# Editing a nanobody against an SsgA family regulator

How do you grip an alanine-rich helix and the strand beside it? Small nonpolar side chains offer little to hold, and the charged groups among them are costly to bury without a partner. That is the problem at this site on our target, an SsgA family sporulation and cell division regulator from Actinomycetes.

Here is the target: MSHEEEFGFAFEERYRPLLAVLGVRPSTCRLTLTDEVLRVRFGPWLVLSPRHNVTGAEPSGPFSPLKAIGVHVSLADGGLTFGSSTTQGVCICFRRSVSGSEPLGLLRHPALTVTVEDPARLIALLTSESRPACP

And here is the starting nanobody: QVQLVESGGGLVQAGGSLRLSCAASGSTSNIKESGWYRQAPGKQRELVATILNSGSTYYADSVKGRFTISRDNAKNTVYLQMNSLKPEDTAVYYCRHLIREGSRSPAYWGQGTQVTVSS

Predicted structure:
């Protein structure tokens, strides 16, 4: 019945060489969404969360390259960014903070911003669980 | 206190066109995404089209090239222009807005409007 939905990342060509040094290429970046799981691979970085842990998603951007390209953690709110472009992305919010910015799992992040292709589709899928509720 | 009212549904012959409207009232100043979903009898509700506040759009493959989503910010109204309608498009169509309210962005749904495409 349910199949996974996959999203590639949108890459700006001028940042591809820098991102490639980090192991971040179009072939190593993918967001996968199933009924049970959100899985985000960004080169060697991985964030894994139950789907029910997602509390919202919003459009985000544009971004400063210094704050978006690569892997960034906000000191203000702890949000994590996986950025491959500066024009637009999706900020995904979590009920329980997630790990994935370092290998030990010591840093926890309440939100993850991803510069995926098709941001409108991702937001619609992540927020579609809110239905006309009239039992 | 947001209310969504769909209109523009009805009965139309195959190949025809309809334009659905979704007028929003209440606290609508921070709409992040607007969309149309549909549900045919005995089937799960499916995403038809969405539009972000930036203007970026998405269309389901089954409607791409035939349907167009747009919005009129002055009227707080989102539209779905449905051309080249097929019997398979028969469903109840629901409008949805994602609206930022403080730290949360709840989804608001309309009551639905019936579209019936006869051969």
């Amino acid at each position: 019945m349910s199949h996974e939905e996959e999203f590639g990342f949108a890459f700006e060509e001028r940042y591809r060489p820098l991102l490639a040094v980090l192991g971040v290429r179009p072939s190593t970046c993918r967001l996968t969404l199933t009924d049970e799981v959100l899985r985000v691979r960004f080169g060697p970085w991985l964030v894994l969360s139950p789907r029910h842990n997602v509390t919202g998603a919003e459009p985000s951007g544009p971004f400063s390259p210094l704050k978006a390209i690569g892997v960034h953690v906000s000191l203000a709110d702890g949000g994590l960014t996986f950025g491959s472009s500066t024009t637009q992305g999706v900020c995904i919010c979590f009920r329980r903070s997630v790990s994935g910015s370092e290998p030990l799992g010591l840093l926890r992040h309440p939100a993850l911003t991803v510069t995926v292709e098709d941001p409108a589709r991702l937001i619609a899928l992540l927020t579609s669980e809110s239905r006309p509720a009239c039992p | 206190q947001v209310q969504l009212v769909e209109s523009g549904g009805g009965l139309v012959q195959a190949g025809g066109s309809l334009r659905l409207s979704c007028a929003a009232s209440g606290s609508t100043s921070n709409i992040k995404e607007s969309g149309w979903y549909r549900q045919a009898p005995g089937k799960q509700r499916e995403l038809v089209a969405t539009i972000l506040n930036s203007g970026s759009t998405y269309y389901a493959d089954s409607v791409k090239g035939r349907f167009t989503i747009s919005r009129d910010n002055a009227k707080n109204t989102v539209y779905l222009q449905m051309n080249s309608l097929k019997p398979e498009d028969t469903a109840v169509y629901y409008c949805r807005h994602l609206i930022r309210e403080g730290s949360r962005s709840p989804a608001y749904w309309g009551q639905g409007t019936q579209v019936t495409v006869s051969s």

None of these binders has been made or tested, so every structure and binding effect is a prediction. Numbering runs sequentially along each chain, without an antibody scheme. Each step edits the template, our best nanobody so far.

## p.Leu98Trp

We begin in CDR3, replacing Leu98 with tryptophan. The starting nanobody has no reliable placement on the target, so leucine has no contacts to report. The variant is predicted to bind more weakly. It cannot be placed either, which leaves the result unexplained, and we keep the original.

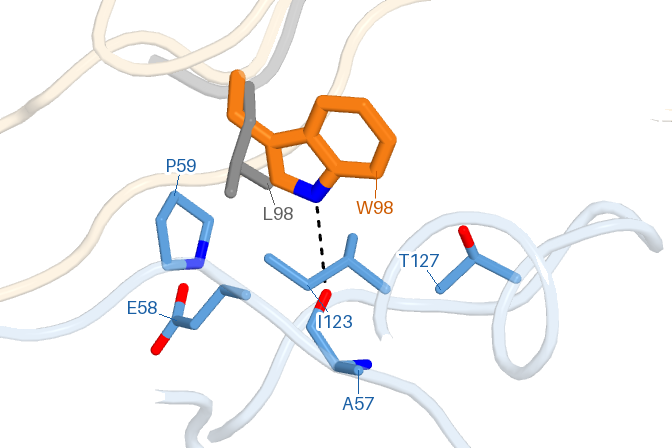
Overlay of p.Leu98Trp near target Ala57, Glu58, Pro59, Ile123 and Thr127, with the old side chain gray, the new orange and target residues blue. These views use one predicted model apiece and draw its polar contacts as dashes; the text goes by what most predictions agree on, which may be fewer bonds.

## p.Thr50Asp, p.Leu52Ile and p.Ser54Thr

Next, three CDR2 edits add a negative charge at position 50 and branching near the backbone at 52 and 54. The old partners are again unknown. The predicted effect is negative, and the template stays. No dependable complex emerges, and we cannot single out a culprit.

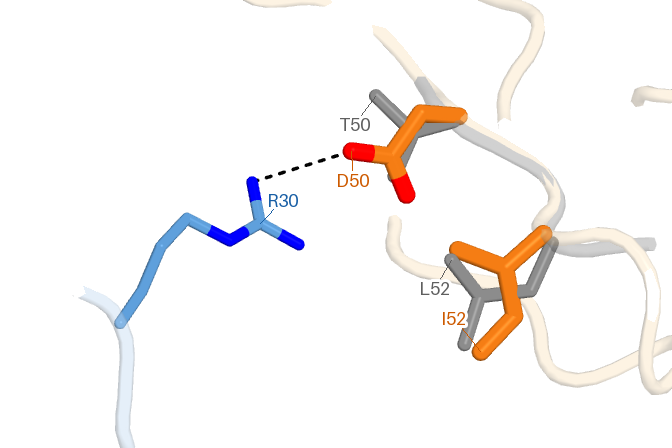
Overlay of p.Leu52Ile and p.Thr50Asp with target Arg30.

## p.Glu33Ala

In CDR1, Glu33, also without known partners, shrinks to alanine. This design is predicted to bind more tightly and becomes the template. We now have a credible complex, although Ala33 makes no consistent contact. Perhaps the benefit lies in removing an awkwardly placed charge.

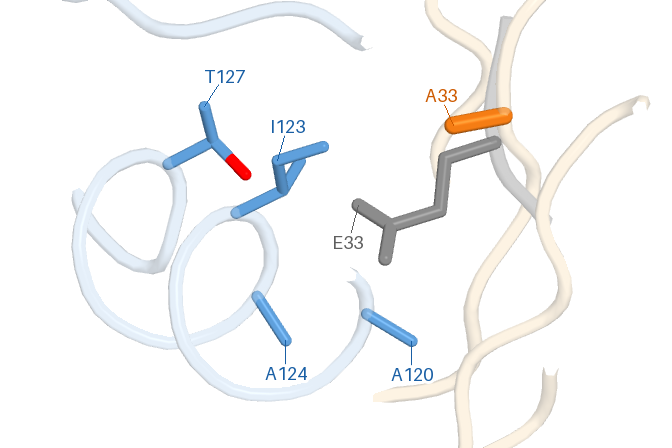
p.Glu33Ala with target Ala120, Ile123, Ala124 and Thr127.

## p.Thr50Asp

Thr50 in CDR2 rests against target Ala120 and Ala124, and now it alone becomes aspartate. The predicted effect is strongly negative, so threonine stays. The nanobody loses its defined placement, plausibly because two methyl groups cannot compensate a carboxylate for shedding water.

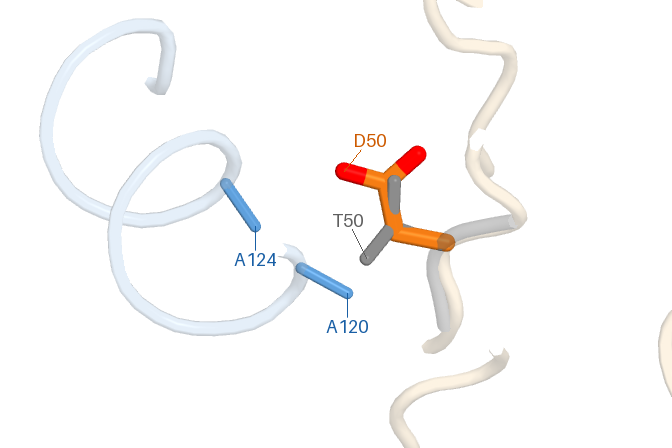
Overlay of p.Thr50Asp with target Ala120 and Ala124.

## p.Arg100Val

Arg100 in CDR3 forms a salt bridge with target Glu58. With valine there, the nanobody is predicted to bind far more weakly, and we drop the edit. No convincing complex remains, suggesting that this template depends on the charge pair.

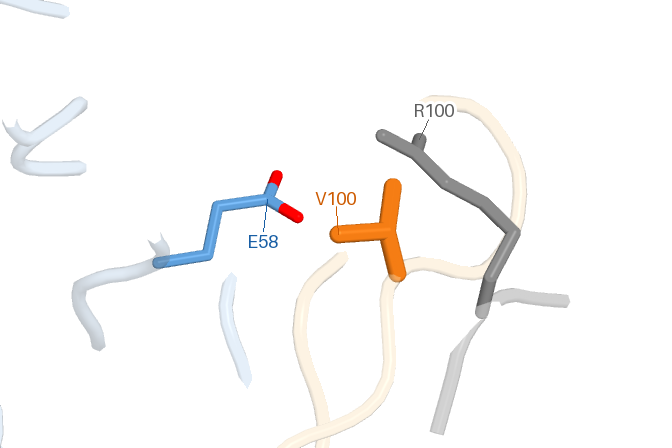
Overlay of p.Arg100Val with target Glu58.

## p.Thr57Phe

Back in CDR2, Thr57 just grazes target Ala120. What does phenylalanine do? The variant is predicted to bind far more tightly, and we carry it forward. The ring only brushes target Asp118 and Ala120, while binder Ser56 gains a hydrogen bond to target Gln88. The loop may sit better, but these contacts hardly explain so large a gain.

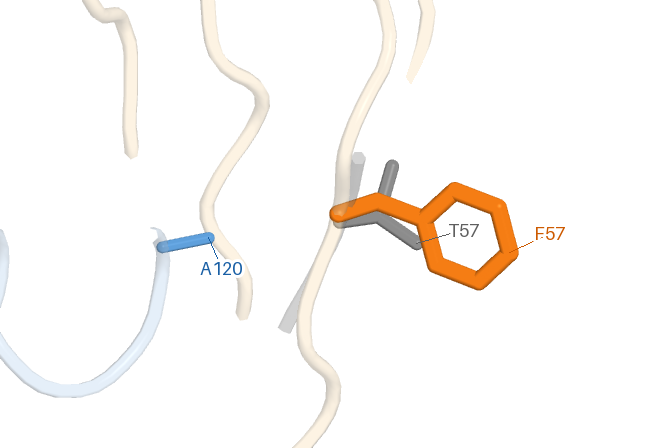
p.Thr57Phe beside target Ala120.

## p.Ser56Arg

Now that same Ser56, bonded to target Gln88, becomes arginine. The predicted effect is large and negative, leaving the template unchanged. The binding geometry becomes uncertain. A long, charged side chain may be poorly accommodated here.

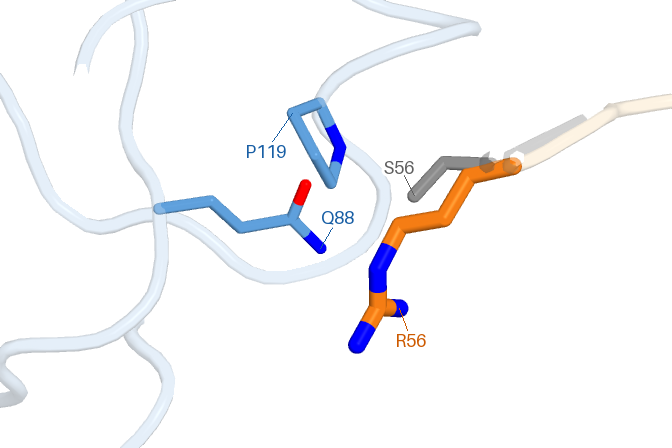
Overlay of p.Ser56Arg with target Gln88 and Pro119.

## p.Arg96Leu

In CDR3, leucine replaces Arg96, which hydrogen-bonds to target Thr127. This variant is predicted to bind more weakly and is set aside. Leucine still meets Thr127, and binder Ser54 gains a hydrogen bond to target Gln88. But binder Leu98 and Trp109 lose their packing against target Thr127 and Ser128, respectively, so the cost may extend beyond the lost bond.

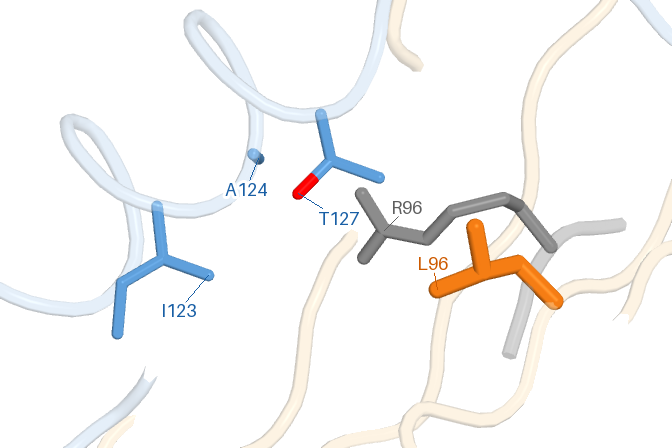
p.Arg96Leu near target Ile123, Ala124 and Thr127.

## p.Leu52Met

Leu52 in CDR2 nestles against target Pro119, Ala120 and Ile123. We swap in methionine, similar in size but unbranched. The predicted effect is strongly negative, and leucine stays.

Methionine keeps those partners and adds target Pro59, while binder Ser54 and Ser105 gain hydrogen bonds. However, binder Tyr58 leaves target Ala120, and binder Arg100 loses its salt bridge. Those losses probably outweigh the additions.

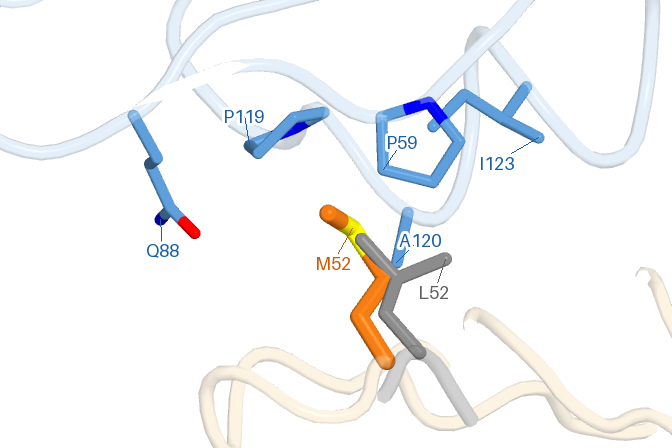
p.Leu52Met among target Pro59, Gln88, Pro119, Ala120 and Ile123.

## p.Leu98Trp on the current template

Leu98 now lies against target Thr127, and again it becomes tryptophan. The design is predicted to bind more tightly, giving us a new template.

The nanobody shifts. Trp98 hydrogen-bonds to the backbone of target Ala57 and presses against target Glu58, Pro59 and Ile123. Binder Ala33 and Leu47 gain packing, Tyr37 switches hydrogen-bond partners, and Thr50 and Ser56 each lose a contact. The indole likely helps by spanning strand and helix. Since this edit's predicted effect is negative in the starting design, it apparently needs binder Ala33, Phe57 or both.

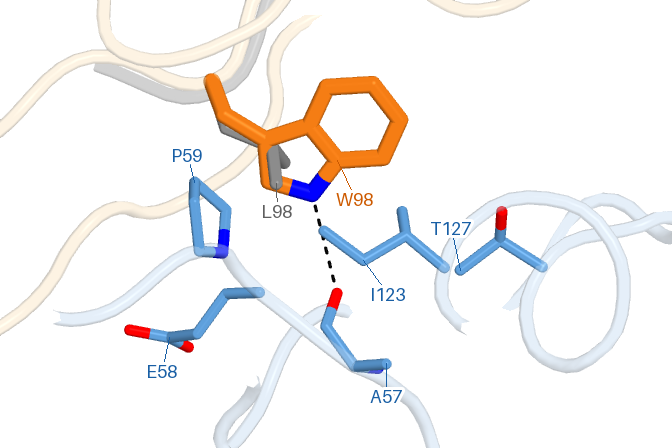
Overlay of p.Leu98Trp with target Ala57, Glu58, Pro59, Ile123 and Thr127.

## p.Trp98Leu, p.Arg104Lys and p.Ser105Thr

This step returns the bridging Trp98 to leucine and makes two conservative CDR3 edits. Arg104 pairs with target Glu58 and reaches target Cys134 and Pro135. Ser105 bonds through its backbone to that same glutamate and touches target Pro59.

The triple variant is predicted to bind far more weakly, so we discard it. It has no trustworthy placement. Losing the indole is a plausible cause, but we cannot separate the three edits.

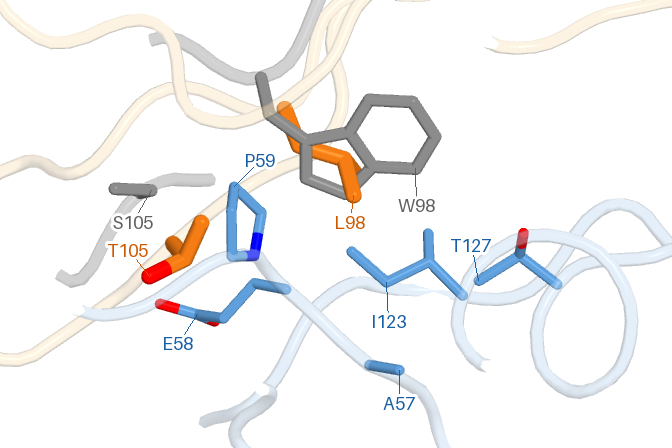
Overlay of p.Trp98Leu and p.Ser105Thr with target Ala57, Glu58, Pro59, Ile123 and Thr127.

## p.Ser56Tyr, p.Tyr58Val and p.Arg96Asn

Here two loops change together. In CDR2, Ser56 touches target Pro119 and bonds to the backbone of target Ala120, while Tyr58 covers target Ala120, Arg121 and Ala124. In CDR3, Arg96 bonds to the backbone of target Arg131. The predicted effect is positive, and all three edits enter the template.

Tyr56 lies against target Gln88 and Pro119, Val58 retains target Ala120 and Arg121, and Asn96 skims target Thr127. Binder Ser54 gains a hydrogen bond to target Gln88 and binder Trp109 meets target Thr127, while binder Tyr37 and Leu47 each give up a contact. The redistributed bulk may fit better, though no single edit can take credit.

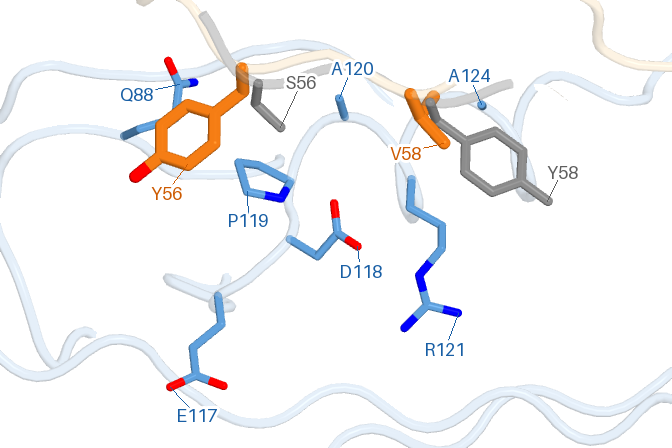
p.Tyr58Val and p.Ser56Tyr with target Gln88, Glu117 through Arg121, and Ala124.

## p.Ser105Asn

Asparagine now replaces CDR3's Ser105, whose backbone bonds to target Glu58. Predicted binding is about the same, so we keep serine. The bond survives, as a backbone bond can, and added packing and hydrogen bonding with target Pro59 bring no evident benefit.

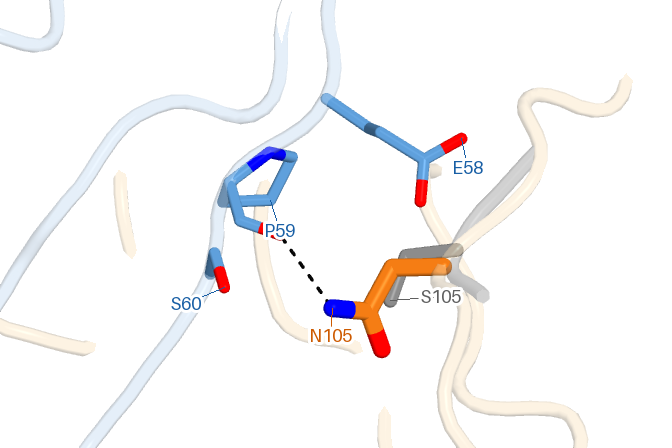
p.Ser105Asn beside target Glu58, Pro59 and Ser60.

## p.Arg104Phe

Next door, phenylalanine replaces Arg104, the salt-bridge partner of target Glu58. We get a strongly negative predicted effect and retain arginine. The complex is no longer well defined, which could reflect either the missing charge or the ring's shape.

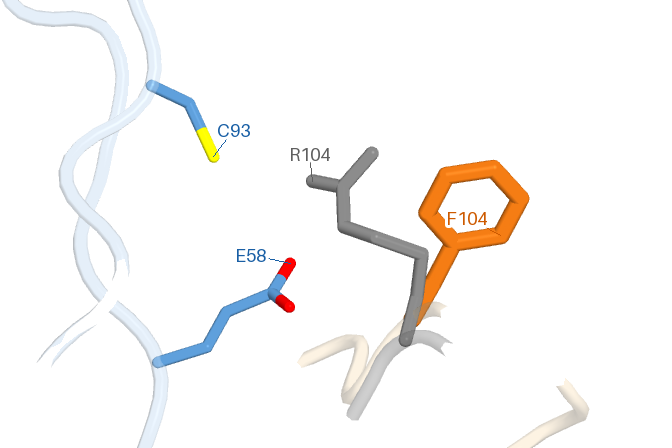
Overlay of p.Arg104Phe with target Glu58 and Cys93.

## p.Asn53Arg

Asn53 in CDR2 has no lasting target partner. Changing it to arginine leaves predicted binding essentially unchanged, and the template stands. Arginine finds no partner either, presumably explaining the indifference.

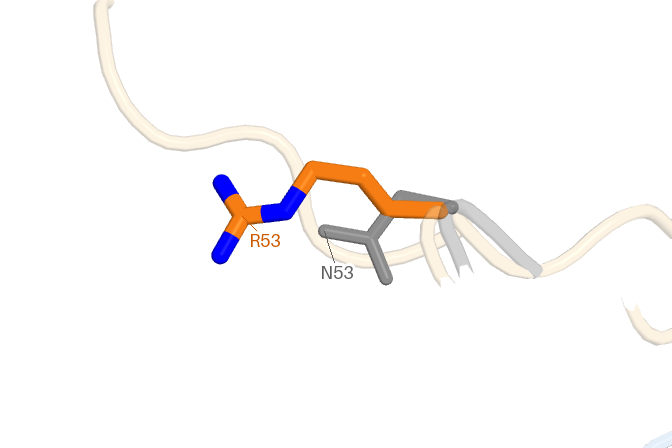
p.Asn53Arg, with no target residue near enough to draw.

## p.Arg104Ala

We return to Arg104, still paired with target Glu58, and trim it to alanine. The nanobody is predicted to bind far more weakly, so arginine stays. Again no reliable complex forms in the model. With small and large neutral replacements faring alike, the lost salt bridge is the likelier explanation.

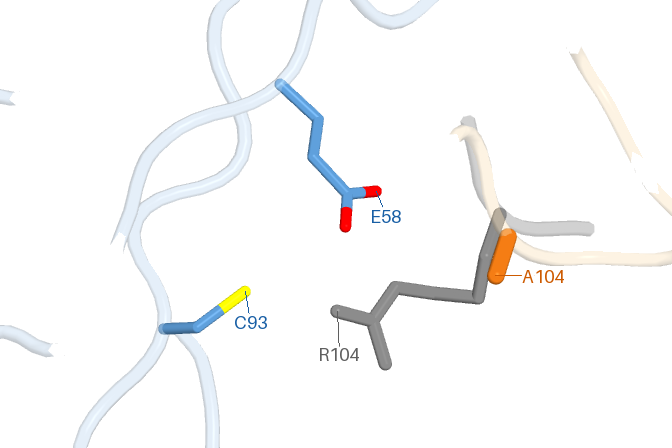
Overlay of p.Arg104Ala with target Glu58 and Cys93.

## p.Trp98Met

Methionine replaces Trp98, which bonds to the backbone of target Ala57 and contacts target Glu58, Pro59, Ile123 and Thr127. The predicted effect is sharply negative, and we keep tryptophan. Met98 holds no steady contact, the nanobody shifts, and binder Leu52 leaves target Gln88. A flexible thioether apparently cannot replace a broad ring with a hydrogen-bond donor.

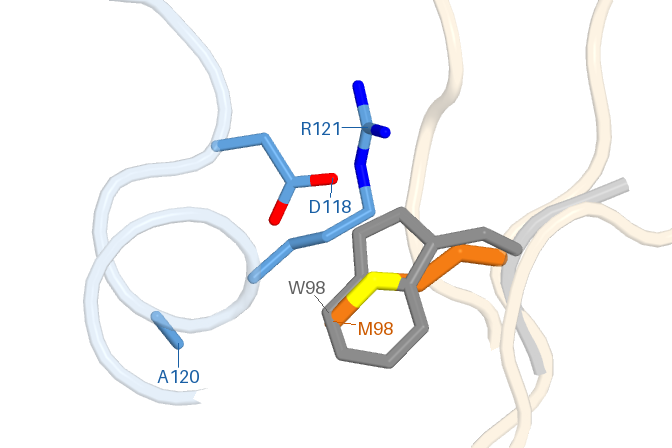
Overlay of p.Trp98Met with target Asp118, Ala120 and Arg121.

## The edits carried forward

Our best design combines p.Glu33Ala, p.Ser56Tyr, p.Thr57Phe, p.Tyr58Val, p.Arg96Asn and p.Leu98Trp. It is predicted to bind far more tightly than the start, with a confidently modelled interface.

Its sequence is: QVQLVESGGGLVQAGGSLRLSCAASGSTSNIKASGWYRQAPGKQRELVATILNSGYFVYADSVKGRFTISRDNAKNTVYLQMNSLKPEDTAVYYCNHWIREGSRSPAYWGQGTQVTVSS

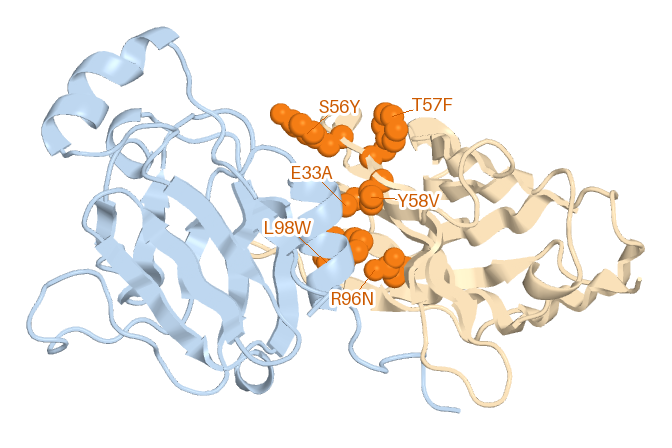
The final complex, with the target pale blue, the binder pale orange and side chains that differ from the start as orange spheres.

So what does this target want? Along its strand, the predictions favor binder Arg104 paired with target Glu58 and, in this edited background, binder Trp98 bonding to the backbone while reaching across to the helix. Along the helix, they favor nonpolar packing by binder Leu52, with Tyr56 and Val58 supported only as a set with Asn96. Binder Ser54 supplies a hydrogen bond to target Gln88, and framework Tyr37, Leu47 and Trp109 extend the packing. Binder Ala33 and Phe57 are favored despite little direct contact.

On the binder, the predictions argue against aspartate at 50, arginine at 56, leucine at 96, methionine at 52 or 98, and neutral replacements for the arginine that pairs with target Glu58.